A methionine lay at the heart of this binding site, on a largely helical face of a DUF4375 domain-containing protein from Paenibacillaceae. The binder was a 64-residue minibinder. All structures and binding outcomes described here came from computation rather than measurement.

Target sequence: MLQNRPLVTLEEMVTESELFQSVYPDLIGEMERIENARGKLNDFQLMLAVAHAKNGLGVLSYERRQIINAIFDSFINLYRKNGRMSAERWAKETFGCYIESELEDVSDVVVRIEELHHLIHDRETELLQMYRELYMLENYTQKDEPAPAVDSPSGEPNASNDGGRS

Starting binder: SDEKVRLLYRLWDRTPDVFTHAAVTVDRLGLSEDEATAVLRRTVELVDQGRPDEAQRYLAEVAQ

Here is the predicted structure of the unmutated complex.
Amino acid sequence: MLQNRPLVTLEEMVTESELFQSVYPDLIGEMERIENARGKLNDFQLMLAVAHAKNGLGVLSYERRQIINAIFDSFINLYRKNGRMSAERWAKETFGCYIESELEDVSDVVVRIEELHHLIHDRETELLQMYRELYMLENYTQKDEPAPAVDSPSGEPNASNDGGRS
Amino acid sequence: SDEKVRLLYRLWDRTPDVFTHAAVTVDRLGLSEDEATAVLRRTVELVDQGRPDEAQRYLAEVAQ
Repeated sequence: MLQNRPLVTLEEMVTESELFQSVYPDLIGEMERIENARGKLNDFQLMLAVAHAKNGLGVLSYERRQIINAIFDSFINLYRKNGRMSAERWAKETFGCYIESELEDVSDVVVRIEELHHLIHDRETELLQMYRELYMLENYTQKDEPAPAVDSPSGEPNASNDGGRS
Repeated sequence: SDEKVRLLYRLWDRTPDVFTHAAVTVDRLGLSEDEATAVLRRTVELVDQGRPDEAQRYLAEVAQ
């Protein structure tokens, strides 16, 4: 029976978050720079901001390029479909991407921390329930194996058991 | 315009590294609408023909 396992560790998730966090202020800065210079940020200018932010990362390994391209693809699609606020919310919630002005109000940060505690608790409860169901089902499949034979079959004539010993 | 956007998304989908070079080049040179479209169109042609290295060289020549 195949097991479904997490393919991504927390360390791997943190590594991806650090990569996007490293460029996120530059992305936001480029979006603002272009908007200020050109009056608005349309799809063309969004792609320009993405390109400038990517260019600022310099030379990346193949794996890191694939990671950041996938992250930018999701950001672009959310921005186009649901607007800037939705893409920025996704960046915060998925990768912890904040700009410094968003962190200046400590009360808002405290509220978000409490929300995360509640969300984590809910997800932990769901995970435990899935592990319990998995245990139950695996035990049912093992239940069909016979128990070991009884220690002593007393119902048979056992002349052969007189193997003396020394 | 819609065409520039379509061409940029085409580059993004096919080869994000060429996309980055093309977008930065068009923006830094301050090209007109028609000039930017022509550069992006030629870049996409080379990429669609499986010649991304030539697309990169073309963009470097444009930037000179």

That methionine, the target's Met47, met the binder's Tyr9, Trp12 and Phe19. The binder's first helix ran from the target's Phe44 toward Ile76 and Phe72, while its second lay along the target's Ala51, His52 and Asn55. Each variant was built on the current lead, initially this design, and compared with it.

## Variant 1

V5T+Y9R+T20I was likely an improvement in predicted binding, and became the current lead. In the first helix, Arg9 kept contact with the target's Met47 but traded Ile76 and Arg80 for a salt bridge to Asp73. Thr5 only grazed the target's Asp43 and Phe44, where valine had rested. In the second helix, Ile20 retained the target's Lys54 and Asn55 but left Ala51. The binder's Leu8 also reached Met47, and its Leu40 reached Phe44. The salt bridge may have helped, but no replacement was tested alone.

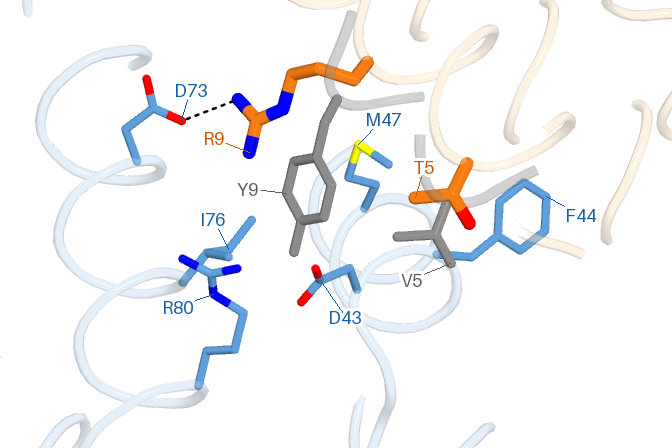
Y9R and V5T near the target's Asp43, Phe44, Met47 and Asp73, with old side chains gray, new ones orange and target residues blue. These views use one predicted model apiece and draw its polar contacts as dashes; a bond that most other predictions lack is treated as absent in the text.

## Variant 2

The predicted consequence of W12K+L40V for complex formation was a large loss, and no reliable binding geometry emerged. The binder's Trp12 had nestled among the target's Met47, Val50, Phe72, Asp73 and Ile76. A flexible, charged lysine probably could not substitute for that broad ring, although shortening Leu40, the third helix's contact with the target's Phe44, may also have hurt.

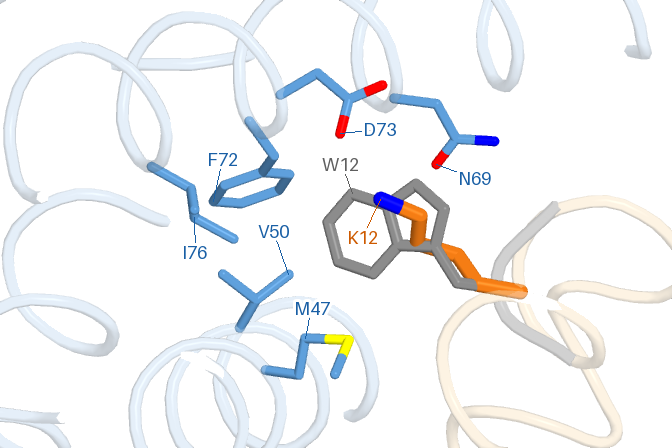
W12K, laid onto the earlier pose, beside the target's Met47, Phe72, Asp73 and Ile76.

## Variant 3

With L8M+I20V+D27W installed, the binder was predicted to be far inferior and could not be placed with confidence. Its Asp27 had formed a salt bridge to the target's Arg33 and a hydrogen bond to His52. Tryptophan removed the charge and may have been too bulky. The other replacements altered side chains that had rested on the target's Phe44 and Met47 (Leu8) and Lys54 and Asn55 (Ile20).

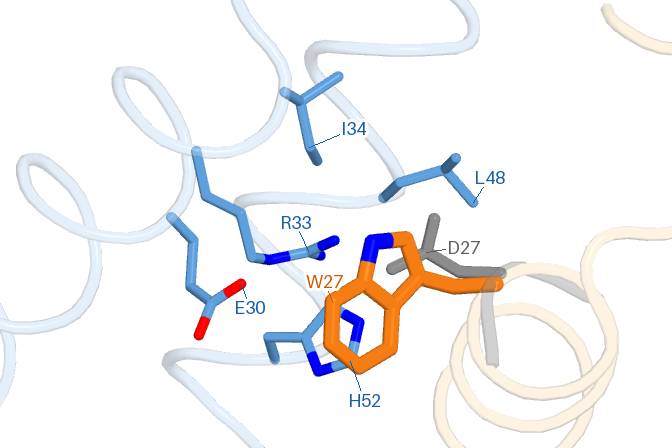
D27W, laid onto the earlier pose, near the target's Arg33, Leu48 and His52.

## Variant 4

R9F+A36T was computed to be favorable for binding, and the current lead took on both replacements. The binder's Phe9 gave up the salt bridge to Asp73 but lay against the target's Asp43, Met47, Ile76 and Arg80, much as the original tyrosine had. Covering this partly greasy patch may have been worth more than an exposed charge pair. Thr36, in the third helix, also met the target's Phe44, which alanine had not steadily touched, so either replacement could have contributed.

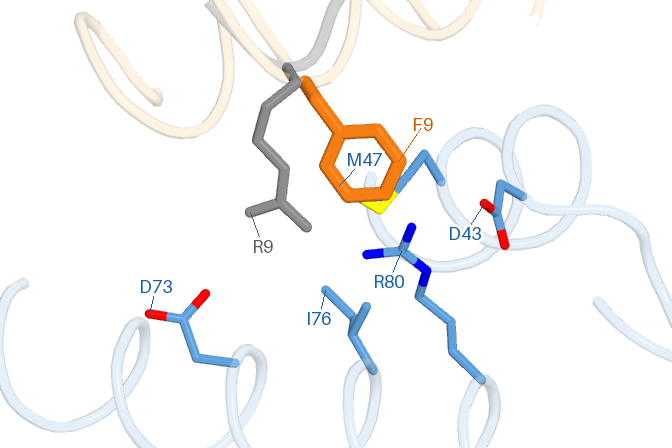
R9F among the target's Asp43, Met47, Asp73, Ile76 and Arg80.

## Variant 5

I20S+V24H+V47Y was likely a major setback, with no dependable complex predicted. Serine offered less surface to the target's Lys54 and Asn55, and histidine may have crowded the space that the binder's Val24 had occupied beside the target's Ala51, His52 and Asn55. The binder's Val47 had no steady target contact, so any effect there was probably indirect.

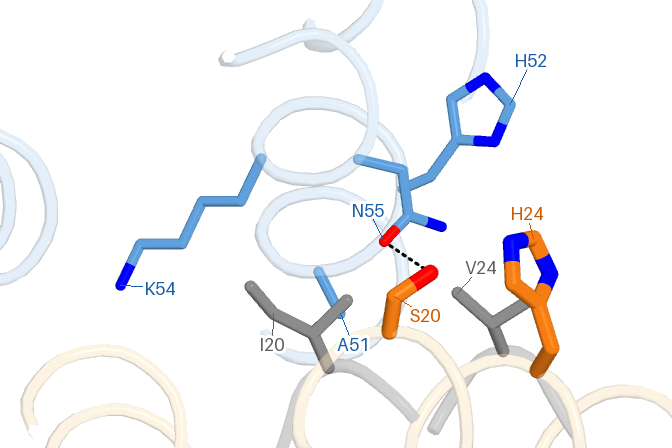
V24H and I20S beside the target's Ala51, His52, Lys54 and Asn55.

## Variant 6

For I20T+L40A, the modelled consequence was a large loss in complex formation, leaving the binder's placement uncertain. Threonine at position 20 had already sat against the target's Lys54 and Asn55 in the starting design. Suspicion therefore leaned toward Ala40, probably too short to reach the target's Phe44 as leucine had.

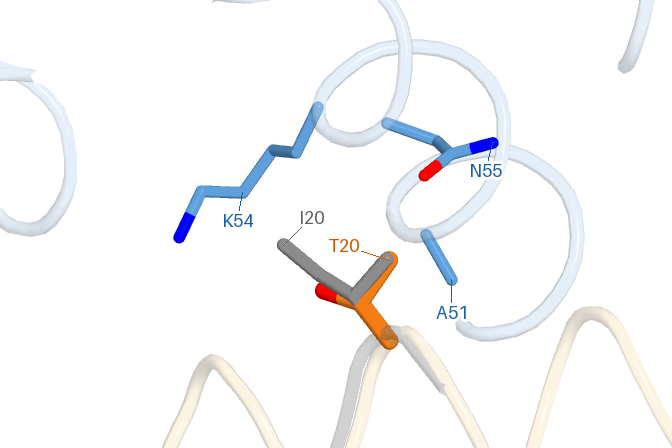
I20T, laid onto the earlier pose, near the target's Ala51, Lys54 and Asn55.

## Variant 7

Carrying L8Y+D27G, the binder was expected to be far inferior, and no convincing complex formed. Tyrosine put a larger, polar-tipped ring where the binder's Leu8 had fitted against the target's Phe44 and Met47. Glycine removed the side chain that had engaged the target's Arg33, Leu48 and His52, and may have loosened the second helix.

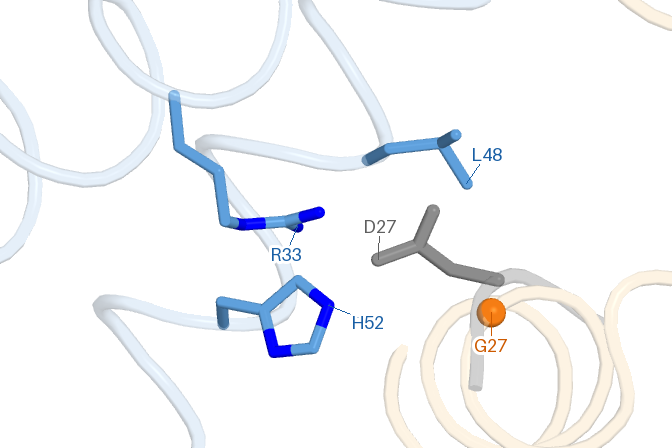
D27G, laid onto the earlier pose, beside the target's Arg33, Leu48 and His52.

## Variant 8

P16T+F19L was predicted to be strongly unfavorable, with no trustworthy docked arrangement. The binder's Pro16, near the start of the second helix, had touched the target's Asn69, and its Phe19 had covered the target's Met47, Val50 and Ala51. Leucine may have underfilled that hydrophobic patch, while threonine lacked proline's backbone rigidity.

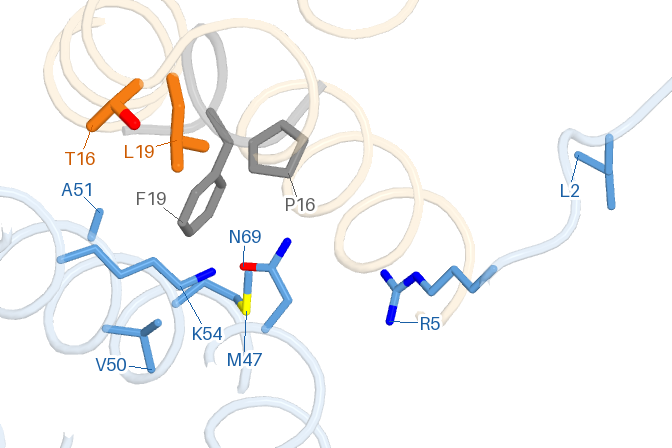
F19L and P16T near the target's Met47, Val50, Ala51 and Asn69.

## Variant 9

I20D+D27L was likely an improvement in modelled binding, and was carried forward as the current lead. The binder's Asp20 left the target's Asn55 but formed a salt bridge with Lys54. Leu27 surrendered the salt bridge to the target's Arg33 and the hydrogen bond to His52, and instead leaned on Leu48 and His52. Each side chain plausibly suited its surroundings, an acid beside a lysine and a hydrocarbon beside a leucine, but their contributions were not separated.

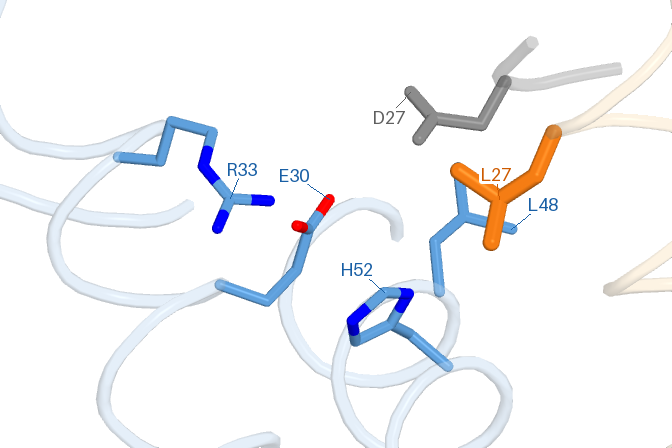
D27L among the target's Glu30, Arg33, Leu48 and His52.

## Variant 10

The computed effect of K4E+F9M+L40F on complex formation was a large loss, and the binder shifted on the target. Its Glu4 lacked lysine's steady contact with the target's Phe44. Met9 kept the target's Asp43 and Met47 and gained Phe44, but lost Ile76 and Arg80. Phe40 reached the target's Leu48 as well as Phe44, yet the binder's Thr5 and Leu8 lost contacts. The new packing apparently did not make up for the old.

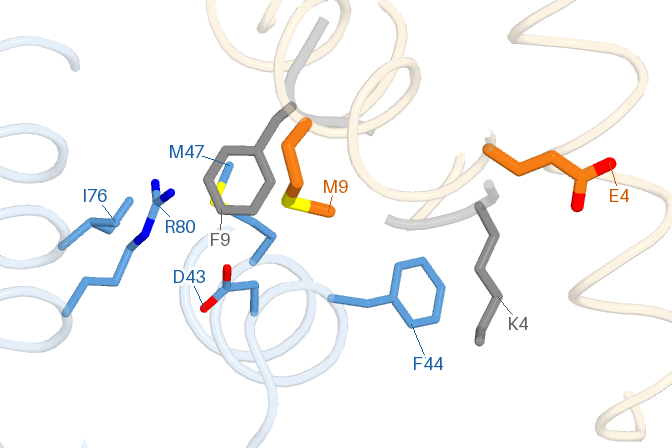
F9M and K4E near the target's Phe44, Met47, Ile76 and Arg80.

## Variant 11

With K4L+V24D in place, the binder was modelled as far inferior and had no well-defined position. Leucine replaced the long lysine chain that had lain on the target's Phe44. Aspartate put a charge where the binder's Val24 had touched the target's Asn55, and desolvating it without a positive partner could have been costly.

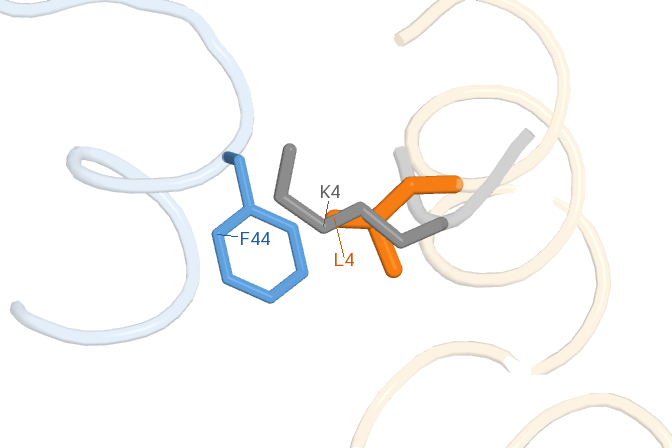
K4L, laid onto the earlier pose, beside the target's Phe44.

## Variant 12

P16R+V24P was computed to be highly unfavorable, yielding no credible complex. The binder's Pro16 had rested on the target's Arg5 and Asn69, so arginine there risked charge repulsion. Proline at position 24, opposite the target's Asn55, removed a backbone hydrogen-bond donor and may have kinked the second helix.

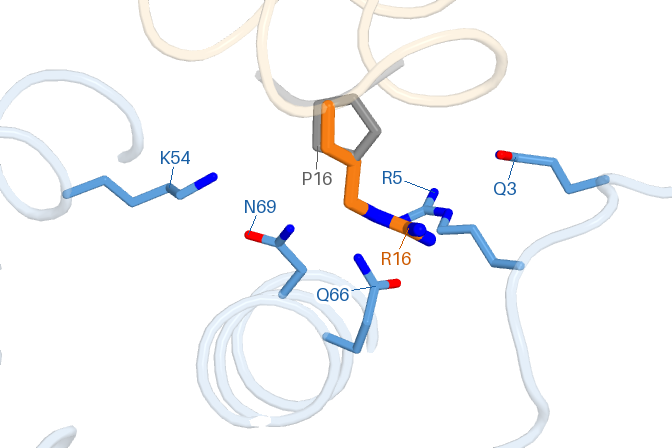
P16R, laid onto the earlier pose, near the target's Arg5, Lys54 and Asn69.

## Variant 13

F9V+F19L was likely a severe setback, as the predicted complex lost its definition. Both binder rings had touched the target's Met47, with Phe9 extending to Ile76 and Arg80, and Phe19 to Ala51. Smaller aliphatic side chains probably left this central surface poorly covered. F19L had also featured in variant 8, but again not alone.

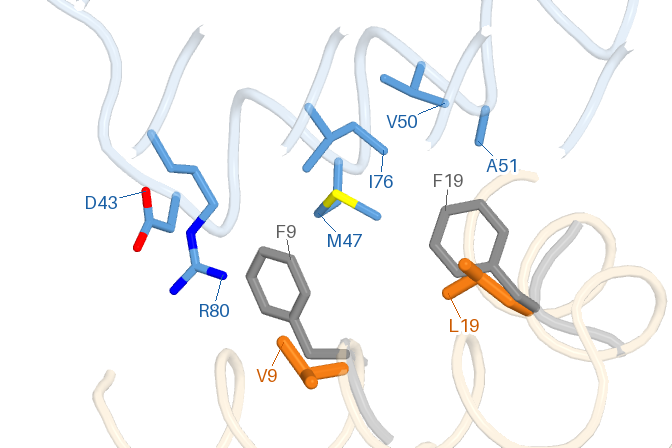
F9V and F19L, laid onto the earlier pose, around the target's Met47, Ala51 and Ile76.

## Variant 14

The expected consequence of P16V+L27E for complex formation was a large loss. The binder's Glu27 lost leucine's packing against the target's Leu48 and His52 and sat near the like-charged Glu30. Repulsion was probably only part of the story, since an earlier lead had tolerated Asp27 near Glu30, though with a salt bridge to Arg33. Val16 kept the target's Asn69 but lost Arg5, and the binder's Trp12 slipped off Asn69.

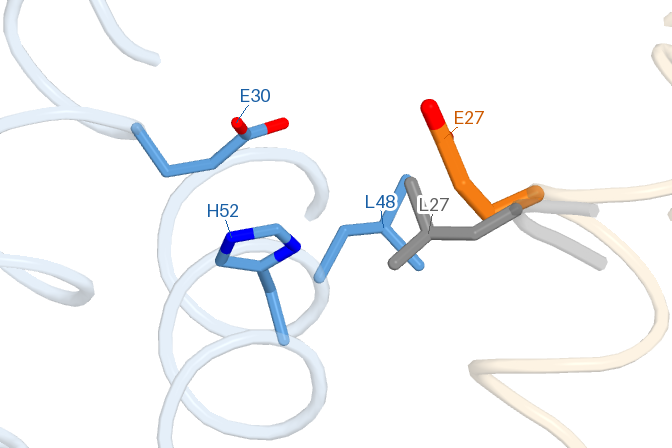
L27E beside the target's Glu30, Leu48 and His52.

## Variant 15

Once K4I+L8F+A23V was installed, the binder was predicted to be far inferior, with no reliable placement. Its Lys4 and Leu8 had both lain on the target's Phe44, and its Ala23 had just brushed the target's Leu48 and Ala51. Added bulk at positions 8 and 23 may have held the helices away from the target, though no modelled contacts could confirm this.

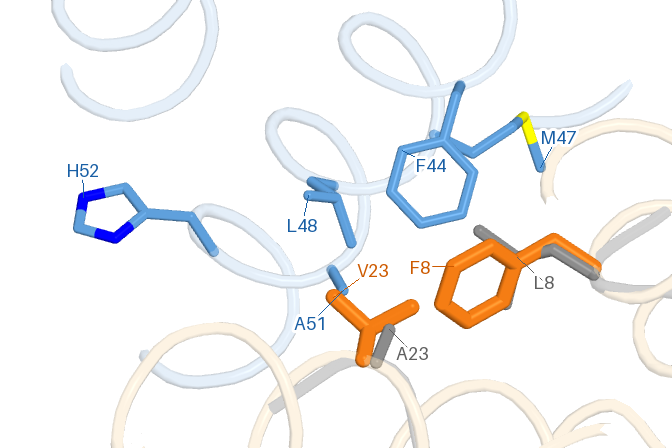
L8F and A23V, laid onto the earlier pose, near the target's Phe44, Met47, Leu48 and Ala51.

## Variant 16

K4E+L27G was modelled as unfavorable for binding. The binder's Glu4 stayed on the target's Phe44 this time, whereas Gly27 lost His52 and scarcely reached Leu48. The binder's Thr5 also left the target's Phe44, and its Trp12 and Pro16 left the target's Arg5. Removing the leucine offered the simplest explanation, although the charge reversal could have contributed.

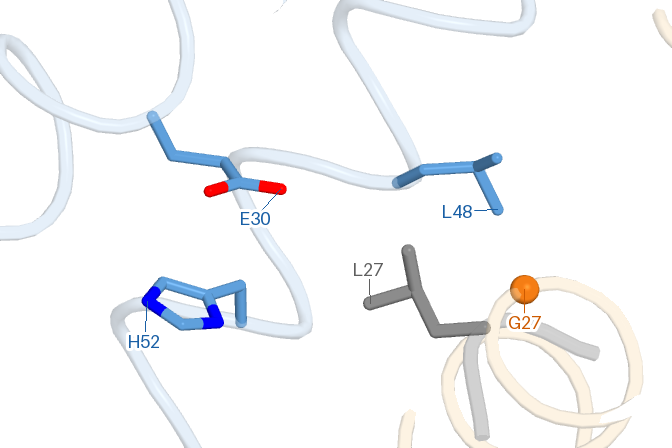
L27G near the target's Glu30, Leu48 and His52.

## Variant 17

F9W+D17E was likely a major setback for predicted binding. Locally, little looked amiss: the binder's Trp9 kept phenylalanine's partners and added a hydrogen bond to the target's Asp43, and Glu17 preserved the salt bridge to the target's Arg65. However, the binder's Trp12 lost the target's Met47, Lys54 and Asn69 while gaining Val50. The larger ring at position 9 may have displaced this neighbor.

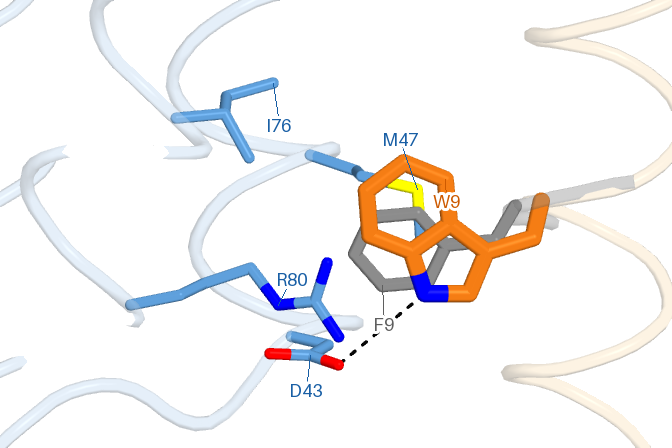
F9W among the target's Asp43, Met47, Ile76 and Arg80.

## What the predictions favored

The best design was variant 9, which differed from the start by V5T+Y9F+T20D+D27L+A36T. It was predicted to bind far better than the starting binder, with a confidently modelled interface.

Final binder: SDEKTRLLFRLWDRTPDVFDHAAVTVLRLGLSEDETTAVLRRTVELVDQGRPDEAQRYLAEVAQ

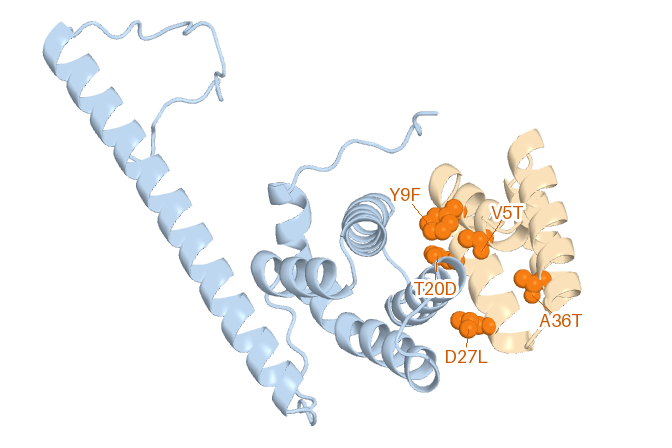
The whole final complex, with the target pale blue, the binder pale orange and side chains differing from the start as orange spheres.

Because replacements always came in groups, preferences at single positions remained inferences. The predictions favored an aromatic center around the target's Met47: phenylalanine at binder positions 9 and 19, and tryptophan at 12, which also lay against the target's Phe72 and Ile76 and hydrogen-bonded to Asp73. The target's Phe44 was best covered by the binder's Lys4, Thr5, Leu8, Thr36 and Leu40.

Along the second helix, the predictions favored proline at 16 against the target's Arg5 and Asn69, aspartates at 17 and 20 for the target's Arg65 and Lys54, valine at 24 beside the target's Asn55, and leucine at 27 against the target's Leu48 and His52.

They disfavored variants that shrank the central rings, enlarged Phe9 to tryptophan, resized Leu8 or Leu40, placed histidine, aspartate or proline at 24, or exchanged Leu27 for glycine or glutamate. Overall, they favored closely fitted hydrophobic side chains, with acids placed where the target offered a positive partner.